The starting design is a 113-residue nanobody (VHH) modelled against a DUF1499 domain-containing protein from a Gemmatimonadota bacterium. Every structure and binding outcome here is a computed prediction, and none has been measured.

Target: MTLWSALTKGAVTTAPSSDDPDLCGRTYTIPFGDVWDAVVRLTAGGLRGWKMIRWDDDTGLVEAEVHGRMLNLTSDISVSVTLDVNAQTRVDLAARKRGRWGDLGANRRRVRRFVRELDRQLNASEDQILRTGRMGSAA

Starting nanobody: QVQLQESGGGLVQAGGSLRLSCAASGNISRIKSMGWYRQAPGKEREFVAAILSNGFTAYADSVKGRFTISRDNAKNTVYLQMNSLKPEDTAVYYCASERGEYWGQGTQVTVSS

Modelled complex:
């Protein structure tokens, strides 16, 4: 009950434990540097509507503004790239729409699109994308 | 403390080229990556290009194929080669470190039609 209204107000976050398959983020067996480089490239100019504001090599954080095609639905999106204890590369996103009202799912779609394009730019095989959380097989 | 100093701005005709330089001094061990931003009058500052610690480069979509960022580690200097300049490239160009922690004072680039 508690988080449904917060998510519909234009804020979206990923976590490996998410119940929503579009909001699980990604865990890759791909080296941090390759994933980080792809994330920076995507946020800088690899995705329509994305404008990179700031990057931070030390913490693996990128901050961007994302503009919609219509209605000027602008969100602030951060992308985090970290290493877990198994040396696997973790990518998580947090998106928040500017203004007082929700985004009608725009940020969830932006997260999904980002993740798909990241997989594509990394040429990630299914073996290189680890299942998140404690879930068994999704297939 | 780090100081960043831009140079190389100026007036150029559309289709022309300029090369900007950003020299870093002071406690430069705190800088791992560097980039360029620009700000036209009445507009928000926008990202242009970055060069990361491993040499990887990234570009805003509006400058891809026309601008090239490079680094000379021996001189602690980052360059922005700007080719095929357009009037919409007119702006003050700022050099910045990662996180936007350190900024230069800016250099004016004016592209006439």

Residues are numbered sequentially along each chain, not by an antibody scheme. The nanobody lies across a target helix, a strand and their adjoining loops. Its Ser33, Tyr37, Phe47, Ala50, Leu52 and Glu98 gather around target Trp55 on the strand. CDR2 meets the helix at target Asp37, Val40 and Arg41, while CDR1 and CDR3 face the acidic run of target Asp56, Asp57 and Asp58. All substitutions are in the binder, and each step begins from the running best, initially this design.

## Step 1: Leu52Val and Phe56Tyr

In CDR2, Leu52 rests against target Val40 and Trp55, and Phe56 against target Asp37 and Arg41. The predicted verdict on substituting both is strongly detrimental. The variant cannot be placed reliably on the target. Valine may be too short to span helix and strand, but the added tyrosine hydroxyl could also contribute.

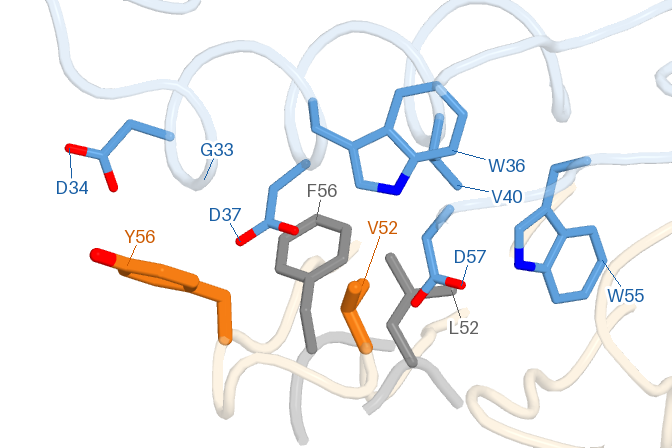
Leu52Val and Phe56Tyr are shown with old side chains in gray, new ones in orange and target residues, including Asp37, Val40 and Trp55, in blue. Throughout, dashed lines are the polar contacts of just the one model drawn; the text goes by what most predictions agree on, which may be fewer bonds.

## Step 2: Leu52Pro and Tyr59His

Proline replaces Leu52 beside target Val40 and Trp55, and histidine replaces Tyr59, which grazes target Ala44 and Gly45. The pair is predicted to weaken binding greatly. No dependable pose emerges. Proline may distort the CDR2 backbone while removing leucine's packing, although its effect is not isolated.

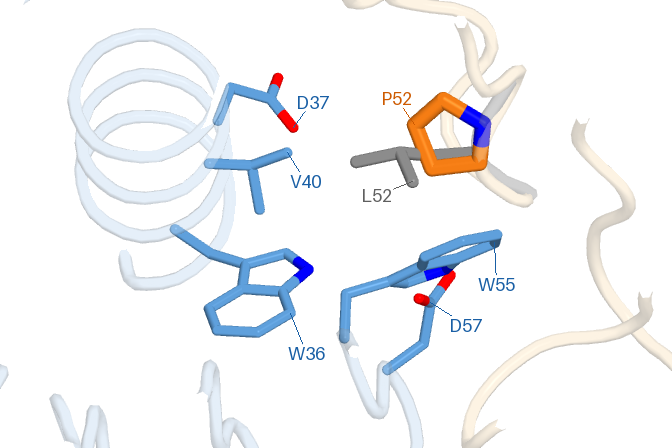
Leu52Pro is overlaid on the earlier design's pose near target Val40 and Trp55.

## Step 3: Gly35Gln and Phe56Met

Binder Gly35 in CDR1 lies just within reach of target Trp55, while Phe56 leans on target Asp37 and Arg41. These substitutions bring a large loss in predicted affinity, and the binding geometry becomes uncertain. Glutamine may crowd the tryptophan, or flexible methionine may fit the helix poorly.

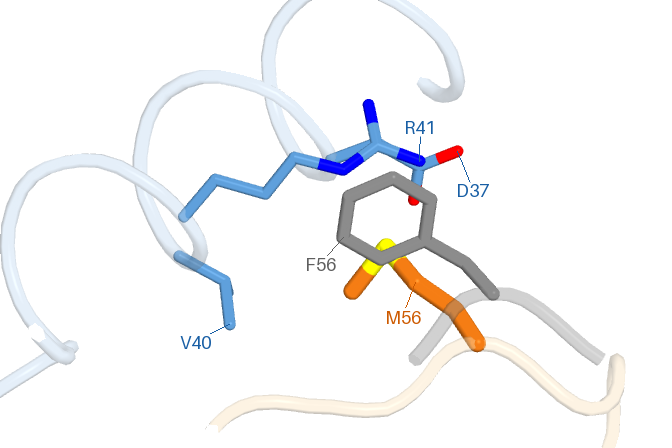
Phe56Met appears beside target Asp37, Val40 and Arg41.

## Step 4: Glu98Arg

Glu98 in CDR3 touches target Trp55 and sits near the like charge of target Asp58. With arginine here, modelled binding strength seems far lower than for the running best. No trustworthy complex is available to explain why. Reversing the charge should ease repulsion, so arginine's bulk may be the obstacle.

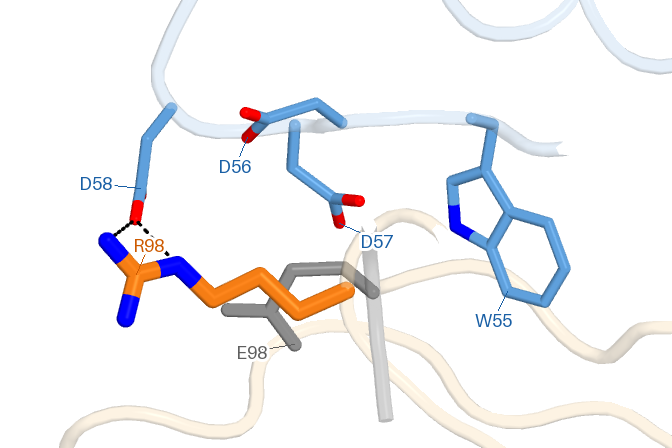
Glu98Arg is drawn with target Trp55 through Asp58.

## Step 5: Arg99Glu

Binder Arg99 forms salt bridges with target Asp56 and Asp58 and a backbone-to-backbone hydrogen bond with target Trp55. The glutamate variant is predicted to perform worse than the running best. Glu99 still touches Asp56, but the salt bridges and backbone bond are gone. Trading attraction for repulsion probably accounts for the decline.

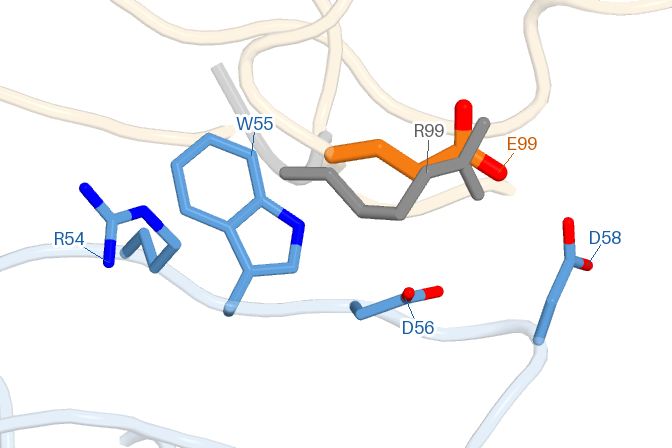
Arg99Glu is shown with target Arg54, Trp55, Asp56 and Asp58.

## Step 6: Ala58Ile

The methyl group of binder Ala58 sits against Val40 on the target helix. The computed verdict on isoleucine is strongly detrimental. The variant finds no convincing placement, perhaps because a large branched side chain holds CDR2 away from the helix.

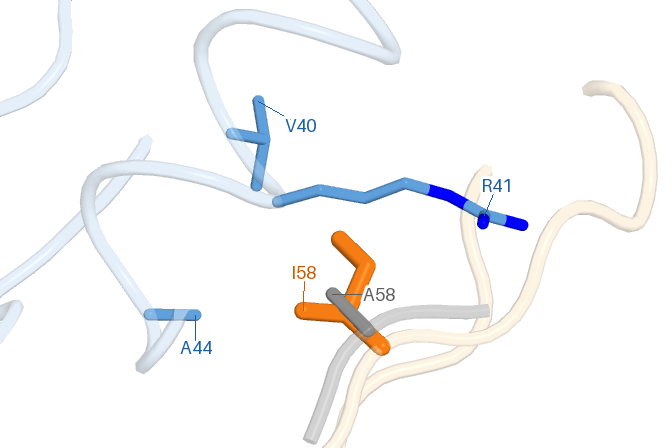
Ala58Ile appears with target Val40, Arg41 and Ala44.

## Step 7: Gly35Glu and Ala58Gly

Binder Gly35 skims target Trp55, and Ala58 contacts target Val40. Together these substitutions are predicted to weaken binding sharply, leaving the pose unresolved. Glutamate might bury a charge beside the tryptophan, while glycine removes a small hydrophobic contact.

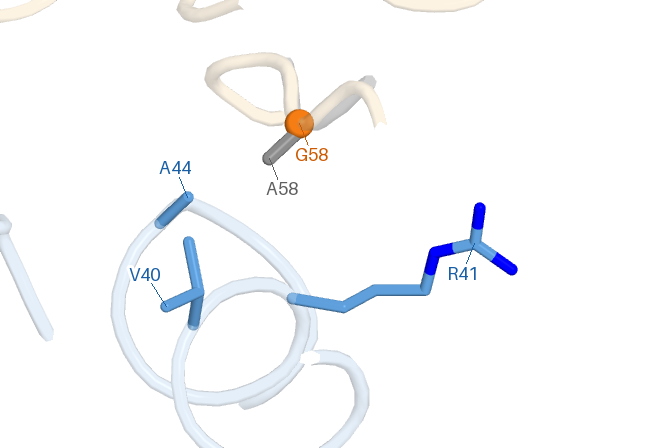
Ala58Gly is overlaid on the earlier design's pose beside target Val40, Arg41 and Ala44.

## Step 8: Gly35Tyr and Ser53Asn

Both original residues make only marginal contact, Gly35 with target Trp55 and Ser53 with target Asp57. The variant shows a large loss in predicted affinity and has no reliable orientation. A tyrosine ring could compete for the space Trp55 occupies, though a cost from the asparagine cannot be excluded.

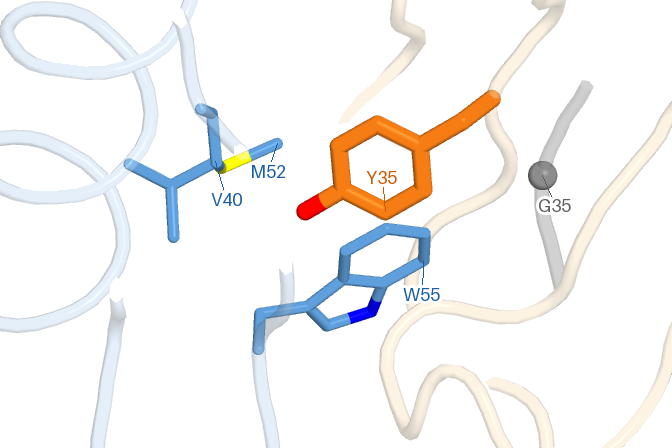
Gly35Tyr is drawn with target Val40, Met52 and Trp55.

## Step 9: Ser97Arg

Ser97, at the base of CDR3, only brushes target Trp55. Expected binding strength for the arginine variant is far lower than for the running best. Its placement is uncertain, and the faint original contact does not explain so large an effect.

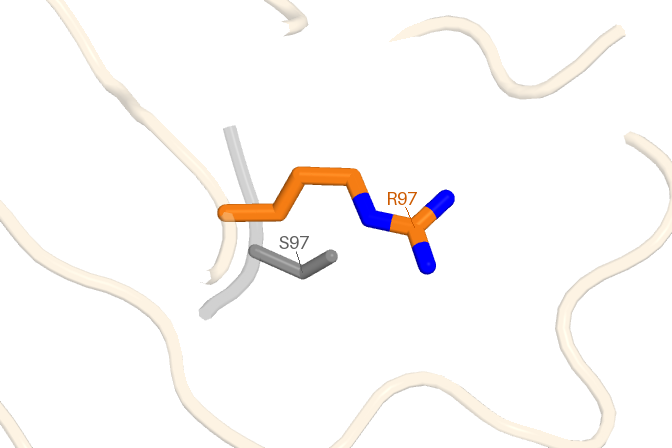
Ser97Arg is shown with no target residue near enough to draw.

## Step 10: Ser97Met

The same serine, at the fringe of target Trp55, now becomes uncharged methionine. In the model, this variant performs far worse than the running best and again lacks a credible pose. Since charged and neutral replacements fare alike, position 97 may need a small residue to preserve the shape of CDR3. The starting design remains the running best.

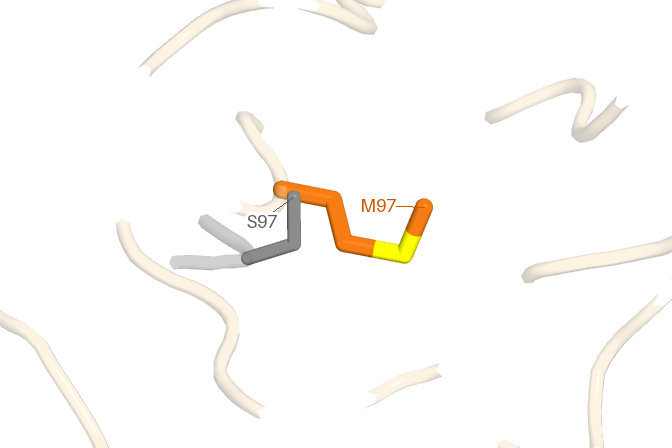
Ser97Met appears without target residues, as none lies close enough.

## Step 11: Glu98Ser and Arg99Gly

Binder Glu98 lies against target Trp55 and near Asp58, while Arg99 pairs with target Asp56 and Asp58 and bonds to the Trp55 backbone. The predicted verdict on shortening both is strongly beneficial, and this variant becomes the running best.

Ser98 nestles against target Trp55 and Asp57 and hydrogen-bonds to their backbones. Gly99 keeps the backbone bond to Trp55. Elsewhere, Leu52 gains contact with target Asp37 and Ala58 with target Arg41, while binder Lys32 loses its packing against target Asp58. Smaller residues may let CDR3 settle along the target backbone and relieve charge repulsion, outweighing the lost salt bridges. Neither substitution can be credited alone.

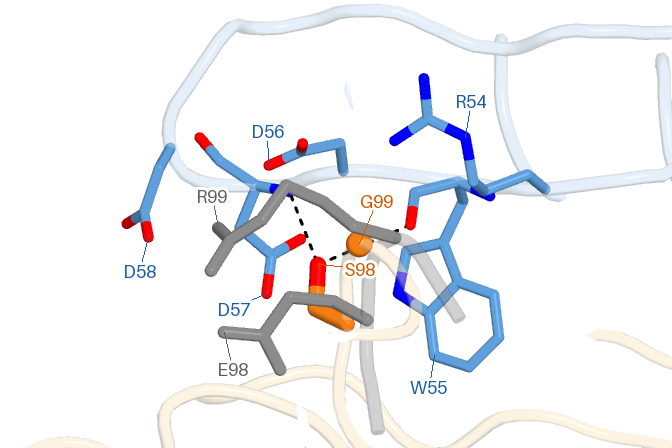
Glu98Ser and Arg99Gly are shown along target Arg54 through Asp58.

## Step 12: Phe56Ala and Gly100Leu

Binder Phe56 covers target Asp37 and Arg41, whereas Gly100 in CDR3 has no consistent partner. The pair is predicted to strengthen binding and is carried forward. Ala56 retains only the Asp37 contact, Leu100 reaches target Arg54, and Leu52 loses its packing with target Trp55. Leucine may benefit from the long aliphatic stem of the arginine, although removing the phenyl ring could also help.

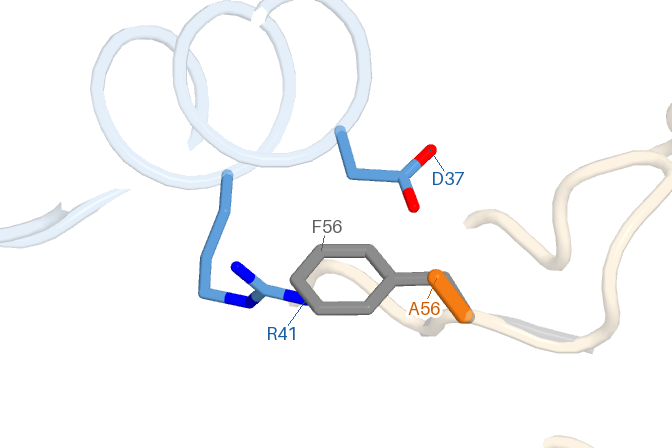
Phe56Ala is drawn beside target Asp37 and Arg41.

## Step 13: Ser33Ala and Gly35Leu

In CDR1, Ser33 hydrogen-bonds to target Trp55 and Asp57, and Gly35 lightly touches the same tryptophan. Substituting both gives a large loss in predicted affinity, with no well-defined complex. Alanine lacks the hydroxyl needed for side-chain hydrogen bonds, and leucine may obstruct Trp55. Either could be responsible.

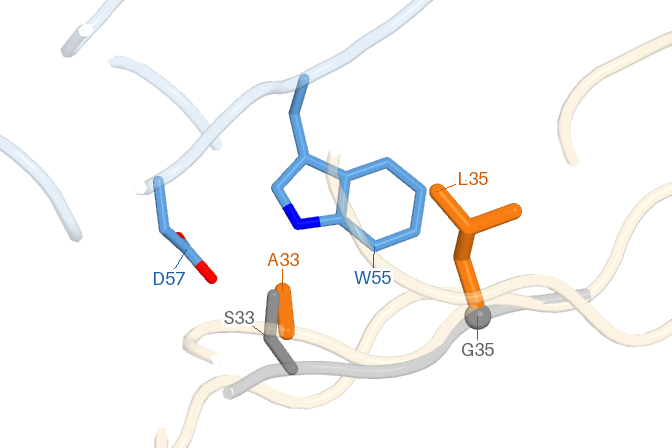
Ser33Ala and Gly35Leu are overlaid on the earlier design's pose near target Trp55 and Asp57.

## Step 14: Asn54Ser

Asn54 in CDR2 hydrogen-bonds to target Asp37. Computed binding strength for the serine variant seems higher than for the running best, so the substitution is kept. Ser54 preserves the bond, and binder Leu52 regains contact with target Trp55. A shorter hydrogen-bond donor may satisfy the aspartate while letting the loop sit more snugly.

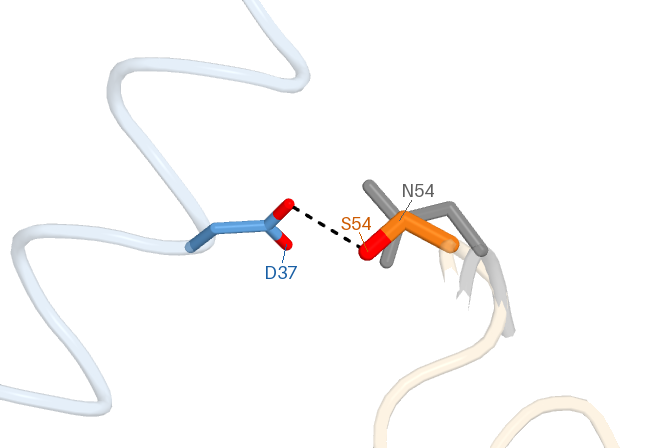
Asn54Ser is shown next to target Asp37.

## Step 15: Ser98Val and Leu100Trp

Binder Ser98 hydrogen-bonds to target Trp55 and Asp57, and Leu100 lies against target Arg54. This variant is predicted to perform far worse than the running best. Trp100 still meets Arg54, but Val98 loses the hydrogen bonds and only grazes target Trp55, Asp56 and Asp58. The missing hydroxyl is a plausible cause, though tryptophan's bulk is not tested separately.

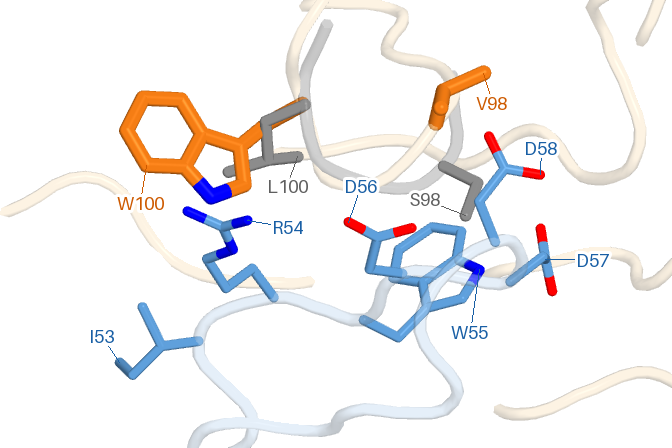
Ser98Val and Leu100Trp appear with target Ile53 through Asp58.

## Step 16: Lys32Arg and Gly99Met

In the running best, Lys32 touches target Asp57 and forms a salt bridge with target Asp58, while Gly99 bonds to the backbone of target Trp55. The computed verdict on the pair is detrimental. Both new residues keep those contacts, and Met99 adds packing against target Asp56. However, binder Ser33 loses its backbone bond to Asp57, and Ser98 its bonds to the target backbone. One or both larger side chains may nudge these neighbours out of alignment.

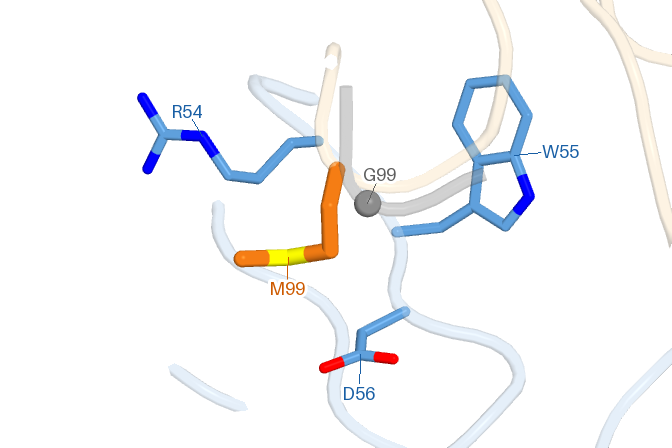
Gly99Met is drawn with target Arg54, Trp55 and Asp56.

## Step 17: Ala58Gly

Binder Ala58 now contacts target Val40 and Arg41. Removing its methyl group is predicted to weaken binding, and the substitution is not kept. Gly58 merely brushes target Ala44. Binder Leu52 loses target Trp55, and Asp61 loses a hydrogen bond to the backbone of target Gly46, although Lys64 gains one to that of target Gly45. Taken with Ala58Ile, this suggests a space that suits a methyl group and little more.

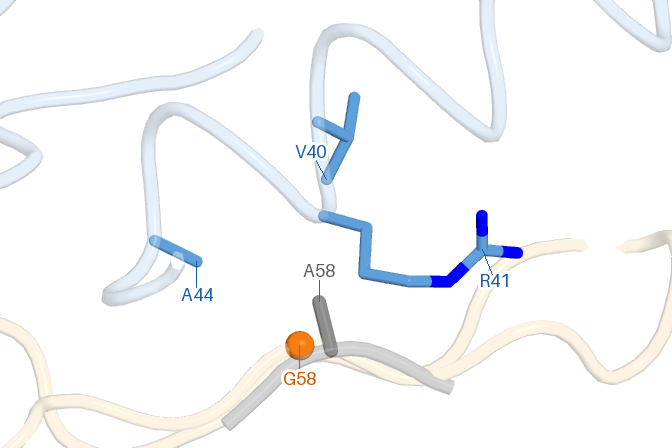
Ala58Gly is shown beside target Val40, Arg41 and Ala44.

## The final design and what the target favors

The overall best is the design from step 14, carrying Asn54Ser, Phe56Ala, Glu98Ser, Arg99Gly and Gly100Leu. It is predicted to bind far better than the starting design, and its interface is modelled with confidence.

Final nanobody: QVQLQESGGGLVQAGGSLRLSCAASGNISRIKSMGWYRQAPGKEREFVAAILSSGATAYADSVKGRFTISRDNAKNTVYLQMNSLKPEDTAVYYCASSGLEYWGQGTQVTVSS

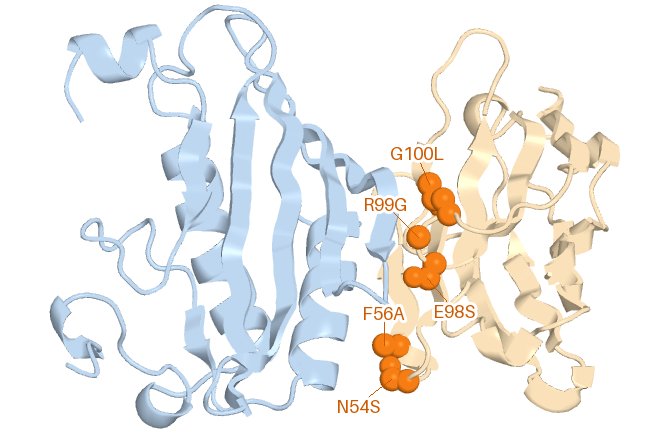
The whole final complex is shown with the target in pale blue, the binder in pale orange and side chains that differ from the start as orange spheres.

The predictions favor a binder that encloses target Trp55 without crowding it. Binder Tyr37, Phe47, Ala50 and Leu52 supply the aromatic and aliphatic lining, though only Leu52 is varied here. Glycine at 35 and serine at 97 appear best left small, with the caveat that position 35 is never changed alone.

Along the target strand and acidic loop, the models favor short-range hydrogen bonding from serines at binder positions 33 and 98 and from the backbone of Gly99. These are flanked by Lys32, paired with target Asp58, and Leu100, lying against target Arg54. On the helix, they favor a short donor at binder position 54 for target Asp37, with Leu52 and Ala58 against target Val40. An aromatic ring at 56 appears dispensable, at least alongside Leu100.

The predictions argue against long side chains at binder position 97, an acid at 99, and either enlarging or removing the methyl at 58. They also caution against adding positive charge merely because the target is acidic, as with arginine at 98: close fit and hydrogen bonds to the target backbone seem to count for more.